A protein surface that mixes aliphatic side chains with charged groups and stretches of accessible backbone sets a binder two tasks: to cover the nonpolar area without crowding it, and to replace the water displaced from any polar group it buries. The surface considered here belongs to tRNA pseudouridine synthase A from Anaeromyxobacter, and the binder is a nanobody (VHH). Every binding effect and structure described below is a computational prediction, and none has been measured.

Target sequence: MERRSYALRLAYDGGRFRGFQRQPGLPTVQQALEEALERLGVRAQLHVAARTDAGVHALAQVVSFSARAALDPAALRRGLNEGLPEGILVLDAARVGPSFHARGSAASRTYVYLVGAPPPEGLRPYAWTLPDARAFPELAEVPPLDAAAMREALGAAVGEHDFVGFARPGEQRGTVRTLLRAEVVEAGWAPLVAVVLEGKGFLRAMVRNLVGTAVAVGLGRAPPDVIRTLLATRGRYRGVRAPGWGLTLAAVRYPDGAWPSPAAPPDPAASR

Starting nanobody: EVQLVESGGGLVQAGGSLRLSCVASGITFGRGFSAWYRQPPGNERDWVATIFGALTSYADSVKGRFTVSRDNAKNTLYLQMNSLEPEDTATYYCWDNKAKIWGQGTLVTVSS

Folding the sequences together gives this model.
């Protein structure tokens, strides 16, 4: 049987998992997906567009693999969903060209971070709730987040930079990355702010450290130019890392004809 | 008994709009995943839109024209469809990941 390439688009509730990447003895998205594939008679090495940390959610994660089976994508999607635990949904499956690779073919990833003071109760598993005494122990009452200040601070990170100061210590080889856009969007119906970061690729913890820094700026707890300064000096960020549960992988973009375009930006008003 | 019931389908001219509803009974739409799918005549079900908390995602073919929303107080999932095209003709289904069930579907026909 000739090898054929397939891709999956996934959504998952990261709060049920210790991240995407398989770890011995821990519940992970990769393990759940591999077990569901094995029940269908498919043993394959999975390639993922973005490895998400513990607690991080996805609306549009992409996984690819090759198999020596002629799989019907619709049947594959249905069969996987029958076997997957609560909290993971295969949205779409496709047969893809032999050169497609979920990580290597991707043009960009878009993350959305939700933070509120406080968000509606139903959104708390998906948003960083302020005040947060662990992060800002001096703030008994949180002022409104200054979205304009956050936007200006994050604007310094757009473009190609060495993001070593925003990465996890001791893990990076090649720490230059390109951030394509950074947006800060206020919800009209709630004290909820969405930080949208699109980049060609991200270092481990990079998004959560950038968001934590931007929130500190938005609360008046960090200088307005802190991100610019750390990038210029390659200084290590030593402040708050935003919690994983506020972060969602919202889109992975591929070149035209490779596979489906990214999902729409989040709409905080979609659930009231 | 657990049920999802779609409604709001019908015949509409190209360029028109429809709003679909999916009412759940026997379960409560949670903060987890809810989705709309559609099955064009003679084809497989295709993903249309997902809602997860306050976040939404859409298939490329409907982005900018369709909007998914959920009213938890009414236990109802909605799909607002604008600028309809003949290619949107399909039976539309809602899906709830917790219950892992489909509704019976509602037919949308878009004429030229």
């Amino acid at each position: 049987m000739e090898r054929r390439s397939y891709a999956l688009r996934l959504a998952y509730d990261g709060g049920r998992f210790r991240g995407f990447q398989r770890q011995p003895g821990l519940p992970t998205v990769q393990q759940a997906l591999e077990e569901a594939l094995e029940r269908l008679g498919v043993r394959a090495q999975l390639h993922v567009a973005a490895r998400t940390d513990a607690g991080v959610h996805a609306l549009a994660q992409v996984v690819s693999f090759s198999a020596r089976a002629a799989l019907d994508p619709a049947a594959l999607r249905r069969g996987l969903n029958e076997g997957l635990p609560e909290g993971i949904l295969v949205l779409d499956a496709a047969r893809v060209g032999p050169s497609f690779h979920a990580r290597g073919s991707a043009a960009s990833r878009t993350y959305v971070y939700l933070v509120g003071a406080p968000p509606p109760e139903g959104l708390r598993p998906y948003a960083w709730t302020l005040p947060d005494a662990r992060a800002f122990p001096e703030l008994a009452e949180v002022p409104p987040l200054d979205a304009a200040a956050m936007r200006e601070a994050l604007g310094a990170a757009v473009g190609e930079h060495d993001f070593v100061g925003f990465a996890r210590p001791g893990e990076q080889r090649g720490t230059v990355r390109t951030l394509l856009r950074a947006e800060v969007v206020e919800a009209g119906w709630a004290p909820l702010v969405a930080v949208v970061l699109e980049g060609k690729g991200f270092l481990r913890a990079m998004v959560r450290n950038l968001v934590g820094t931007a929130v500190a700026v938005g609360l008046g707890r960090a200088p307005p130019d802190v991100i610019r300064t750390l990038l210029a000096t390659r200084g290590r960020y030593r402040g708050v890392r935003a919690p994983g549960w506020g972060l969602t992988l919202a889109a992975v973009r591929y070149p035209d004809g490779a596979w489906p375009s990214p999902a729409a930006p989040p709409d905080p008003a979609a659930s009231r | 008994e657990v049920q999802l019931v779609e409604s709001g389908g019908g015949l509409v001219q190209a360029g028109g709009s429809l709003r679909l509803s999916c009412v759940a009974s026997g379960i409560t739409f949670g903060r987890g995943f809810s989705a709309w799918y559609r099955q064009p005549p003679g084809n497989e079900r295709d993903w249309v839109a997902t809602i997860f908390g306050a976040l939404t995602s859409y298939a490329d073919s409907v982005k900018g024209r369709f909007t998914v929303s959920r009213d938890n107080a009414k236990n109802t999932l909605y799909l607002q469809m604008n600028s309809l095209e003949p290619e949107d003709t399909a039976t539309y289904y809602c899906w709830d990941n917790k219950a892992k069930i489909w509704g019976q579907g509602t037919l949308v026909t878009v004429s030229s």

Residues are numbered sequentially along each chain, without an antibody numbering scheme. In the starting model, the binder's CDR1 lies against target residues A11 to D13, G122 and Y126. CDR2 spans target H57, L59, L123 and T248, while CDR3 meets target L89 and the backbone preceding it. The framework also takes part, with Y37 and W47 at target L91 and E44 paired with target R78. All changes are in the binder, and each mutant is compared with the template, the best design up to that point.

When introduced into this binder, R31N+G53M+A54V is predicted to improve binding to the target. In CDR1, R31 rests against target G122 and Y126, whereas the shorter, neutral N31 hydrogen-bonds to the G122 backbone. In CDR2, M53 lies against target L123 and Y126, which glycine only grazes, and V54 keeps the L123 contact of alanine but not that with P268. Either the new hydrogen bond or the added nonpolar surface could be responsible. This mutant becomes the template.

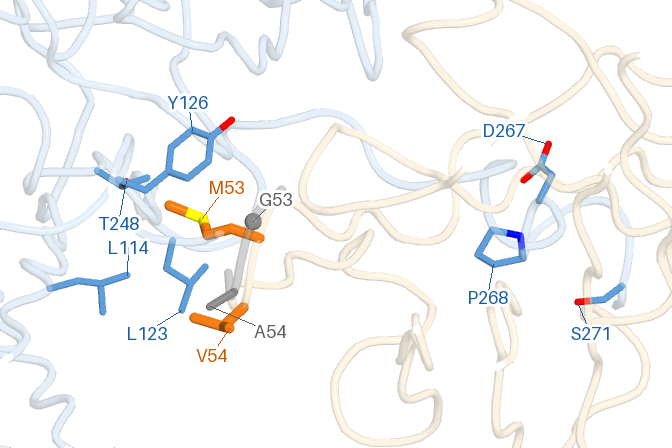
G53M and A54V near target L123, Y126 and P268, with old side chains in gray, new ones in orange and target residues in blue. Here and below, any dashes link polar atoms that lie close in one sampled model; the discussion ignores those that don't recur across predictions.

When T50H+S57Q+N97S is modeled, the complex with the target is greatly destabilized. In the template, T50 and S57 of CDR2 touch target L91 and L59, respectively, and N97 of CDR3 sits at the margin of target G87 to L89. The mutant cannot be placed reliably, so its contacts are unknown. Larger polar groups may fit poorly beside these leucines, but no individual change can be blamed.

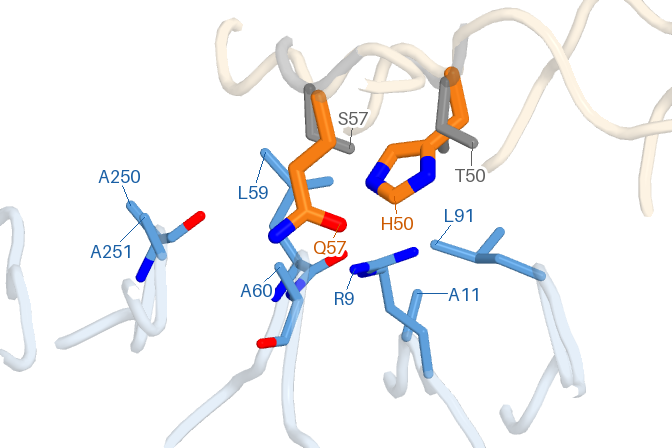
T50H and S57Q near target L59 and L91, with the mutant superimposed on the template's pose.

The S57N variant is predicted to bind the target about as well as the template. Asparagine touches target L59 as serine does, and its amide finds no hydrogen-bonding partner on the target. Nearby, binder T50 reaches L59 while M53 leaves target L123. One small, neutral side chain appears to substitute for another, and the template keeps serine.

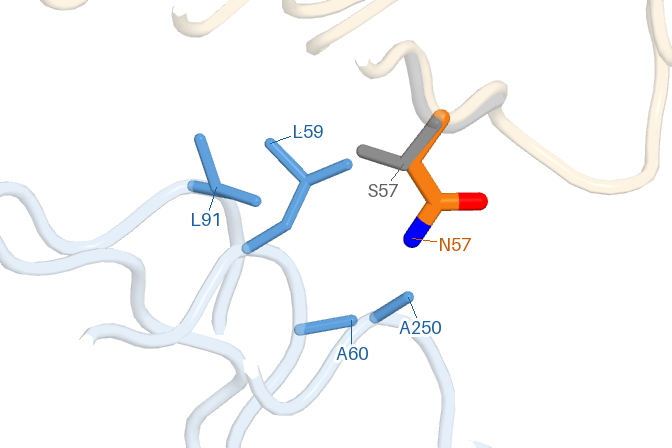
S57N beside target L59, A60 and L91.

F52L+L55M+K98R makes predicted binding much weaker. In CDR2, L52 retains target H57 and Y126 but exchanges D13 for L59, and M55 adds L59 to the V112 and T248 contacts of leucine. Position 98 in CDR3 only brushes target E86 with either basic residue. The framework hydrogen bond from Y37 to the target L91 backbone is also lost. Removing the flat ring at 52 or the branch at 55 may unsettle the wider fit, although this mutant cannot distinguish them.

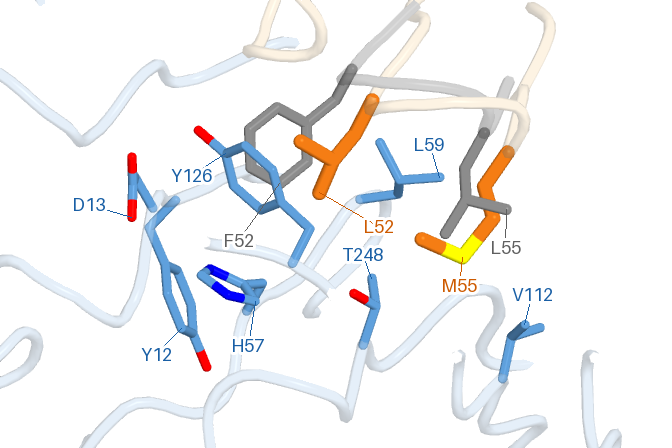
F52L and L55M among target D13, H57, L59, V112, Y126 and T248.

Introducing S57E into the template impairs predicted binding. Glutamate keeps the contact with target L59 and extends to A60, but forms no salt bridge. Since asparagine is tolerated here, the likely cost is a longer, charged side chain that sheds water beside nonpolar residues without compensation.

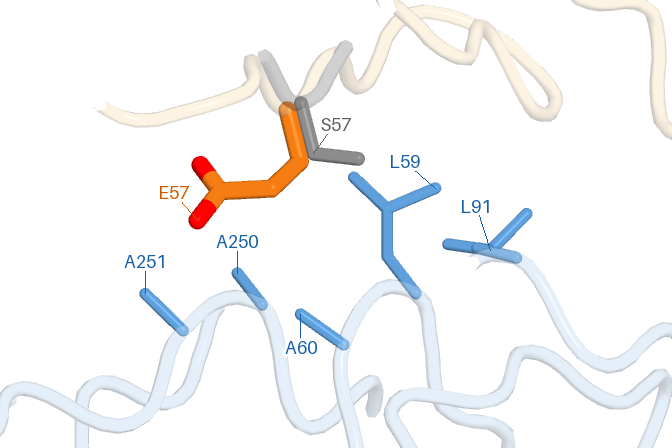
S57E beside target L59, A60 and A250.

When N31L is modeled, the complex is strongly destabilized. Leucine touches target L123, but its side chain cannot reproduce the hydrogen bond from asparagine to the target G122 backbone, and binder M53 loses its own contact with L123. The two residues are similar in size, which suggests that the polar amide is worth more here than added hydrophobic surface.

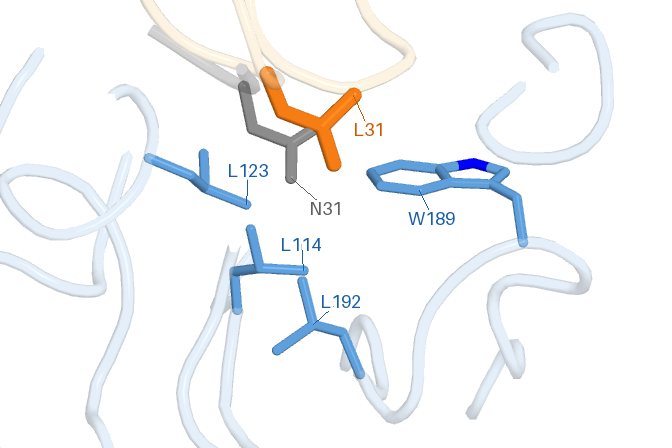
N31L near target L114, L123 and W189, with the template superimposed on the mutant's pose.

The T50I+F52K+S57N variant is expected to bind the target worse. I50 rests on target L91 as threonine does. K52 forms a salt bridge with target D13 and a hydrogen bond to Y126 but gives up H57, and N57 hydrogen-bonds to the target A250 backbone. The new polar interactions may not repay the loss of the aromatic ring and the desolvation of lysine. S57N alone is neutral, so the other changes are the likelier causes. None is retained.

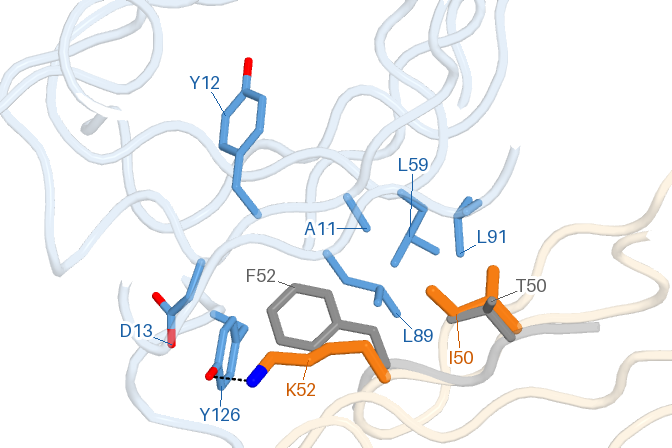
T50I and F52K near target D13, L91 and Y126.

F33I makes computed binding stronger. At this CDR1 position, both residues contact target A11 and Y12, but isoleucine trades the charged D13 for the nonpolar L89. CDR2 gains contacts too: F52 with target Y12, M53 with H57 and V54 with L114. The branched aliphatic side chain plausibly suits these strand residues better than a broad ring and lets the neighboring loop settle. F33I joins the template.

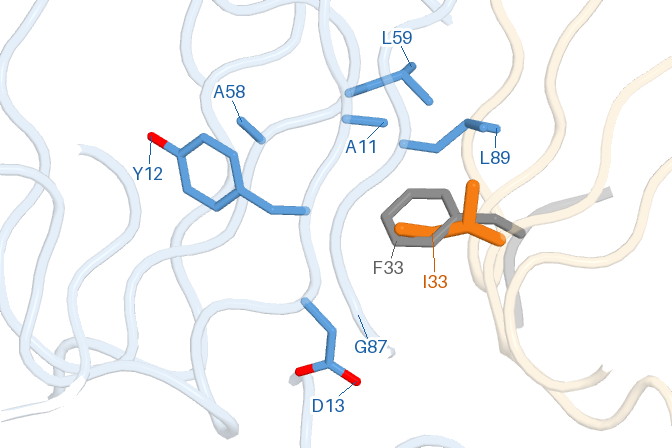
F33I among target A11, Y12, D13 and L89.

When introduced into this updated template, S57N has essentially no effect on predicted binding. Asparagine stays on target L59 but lacks the contact that serine now makes with A263, and framework D60 loses touch with target S261. These contacts with the target's C-terminal loop seem to contribute little, and serine stays.

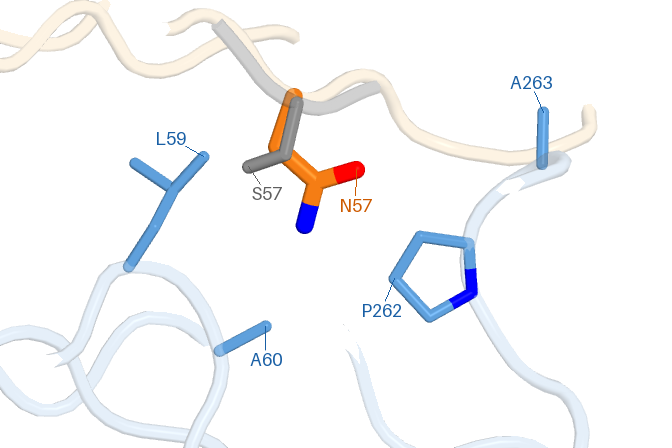
S57N near target L59, P262 and A263.

With K100V, the modeled complex is destabilized. K100 in CDR3 hydrogen-bonds to the backbone of target N81 and L84, where a helix gives way to a loop. Valine is short, has no side-chain donor and makes no persistent contact with the target. The lysine probably helps by bringing its ammonium group to accessible carbonyl oxygens.

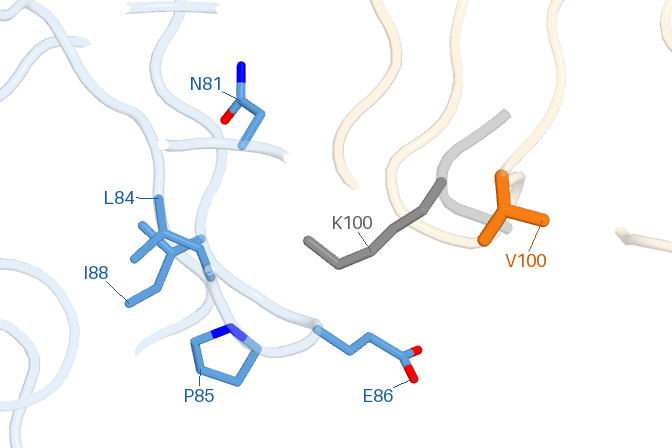
K100V near target N81, L84 and I88.

The L55F+N97S variant is predicted to bind far worse. F55 keeps the contacts of leucine with target V112, T248 and P266, and adds L59, L114 and P268, but binder M53 and V54 lose target L123 and L114, respectively. In CDR3, the hydrogen bonds from N97 to the backbone of target G87 and I88 disappear, with serine only skimming the loop. The ring may crowd its neighbors, serine may be too short, or both.

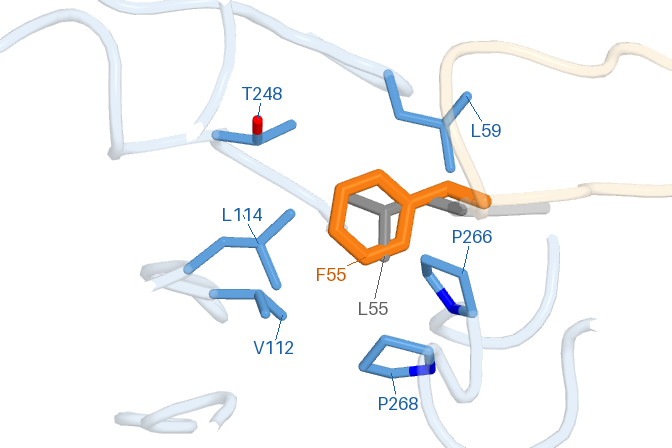
L55F among target L59, V112, L114, T248, P266 and P268.

M53A leaves predicted binding essentially unchanged. Methionine touches target H57, L123 and Y126, and its backbone hydrogen-bonds to S271, whereas alanine keeps only Y126. The contacts do not explain why the loss costs so little, but the result suggests that the long side chain was not essential to the gain from R31N+G53M+A54V. The template retains M53.

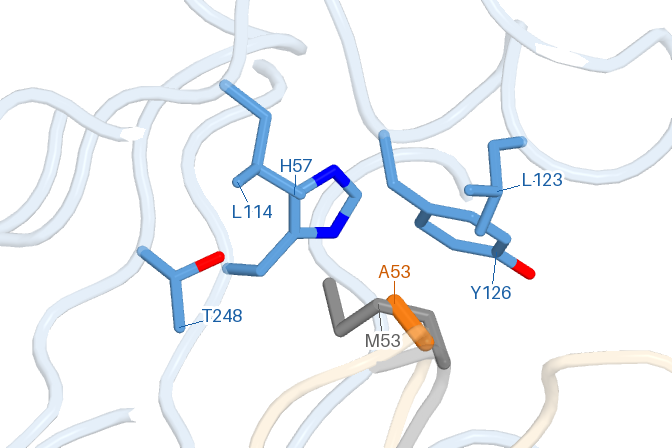
M53A near target H57, L123 and Y126.

In the same template, L55V severely impairs predicted binding. Valine holds target V112 and P266 and picks up L59 and A250, but loses T248. Binder I33, F52 and M53 also lose target L89, Y12 and H57, respectively. A shorter side chain that branches closer to the backbone may shift how CDR2 sits. The unfavorable mutants carrying methionine or phenylalanine here are consistent with a preference for the shape of leucine, though only valine is tested alone.

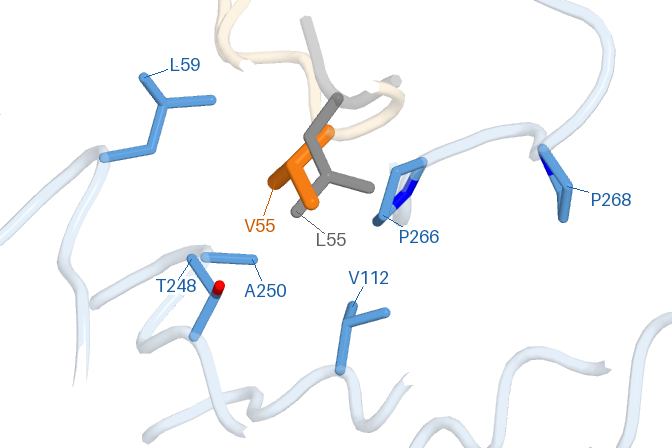
L55V among target L59, V112, T248, A250 and P266.

When S34Q+W95L is modeled, the complex is stabilized. Position 34 in CDR1 has no lasting contact with the target as either serine or glutamine. In CDR3, L95 rests on target L89 as tryptophan does, and binder N97 now reaches L89 as well. Removing the bulky indole may let the loop close around this leucine, but an indirect effect of Q34 cannot be excluded. Both changes enter the template.

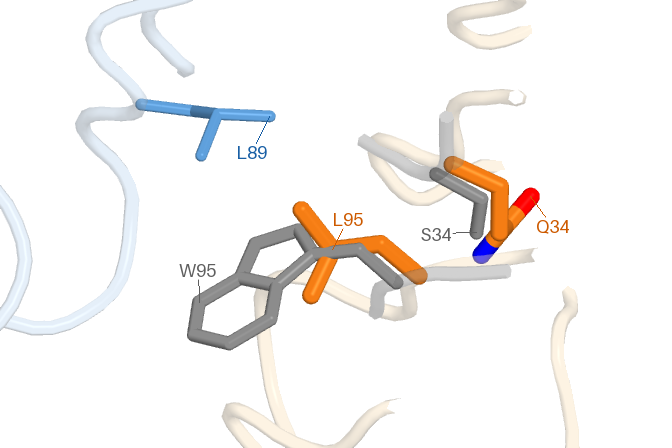
S34Q and W95L, shown with target L89.

The I33V variant is predicted to bind the target worse. One methylene smaller, valine keeps target A11 but no longer reaches Y12 or L89. Binder N97 loses its hydrogen bonds to the backbone of target G87 and I88, although K100 gains one to I88. Taken with F33I, this suggests a space that isoleucine fills, valine underfills and phenylalanine matches less well.

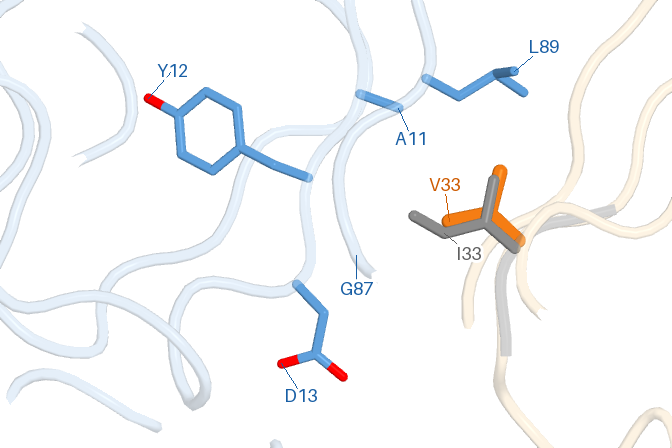
I33V among target A11, Y12 and L89.

T50Y+V54I makes predicted binding much weaker. Y50 keeps target L59 and L91, reaches A11 and hydrogen-bonds to the L59 backbone. I54, however, touches only target L114, whereas valine by now also meets L123, W189 and P268. Binder F52 and M53 lose target Y12 and H57, and N97 loses its hydrogen bond to G87. Added bulk at either position may displace CDR2, and the template is kept.

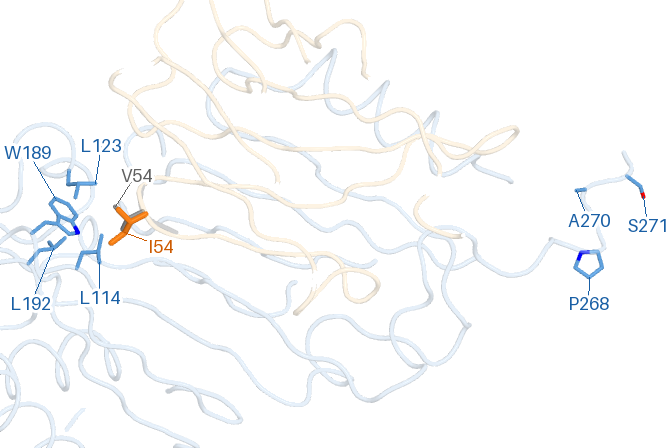
V54I near target L114, L123, W189 and P268.

The best design overall is the starting nanobody with R31N+F33I+S34Q+G53M+A54V+W95L. It is predicted to bind far better than the start, and its interface is modeled with confidence.

Final sequence: EVQLVESGGGLVQAGGSLRLSCVASGITFGNGIQAWYRQPPGNERDWVATIFMVLTSYADSVKGRFTVSRDNAKNTLYLQMNSLEPEDTATYYCLDNKAKIWGQGTLVTVSS

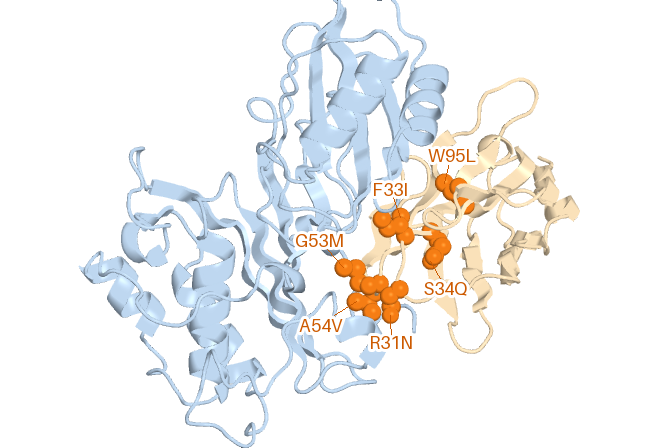
The final complex, with the target in pale blue, the binder in pale orange and the side chains that differ from the start as orange spheres.

For this target, the predictions favor closely fitted nonpolar side chains bordered by hydrogen bonds to the target backbone. Single changes give the clearest support for isoleucine at binder position 33, against target A11, Y12 and L89, and for leucine at 55, against V112, T248 and P266. They likewise support asparagine at 31 and lysine at 100, which engage the backbone of target G122 and L84. Combined changes point less firmly to an aromatic ring at 52, a small residue at 50, valine at 54, asparagine at 97, and leucine at 95 together with glutamine at 34. Framework Y37, W47 and E44 remain at target L91 and R78 but are untested. Position 53 accepts methionine or alanine, and position 57 serine or asparagine.

The models disfavor glutamate at 57, valine at 33 or 55, and aliphatic replacements for the hydrogen-bonding residues at 31 and 100. Added bulk at 50, 54 or 55 also warrants caution, since a larger side chain can gain contacts of its own while the interface around it loses them.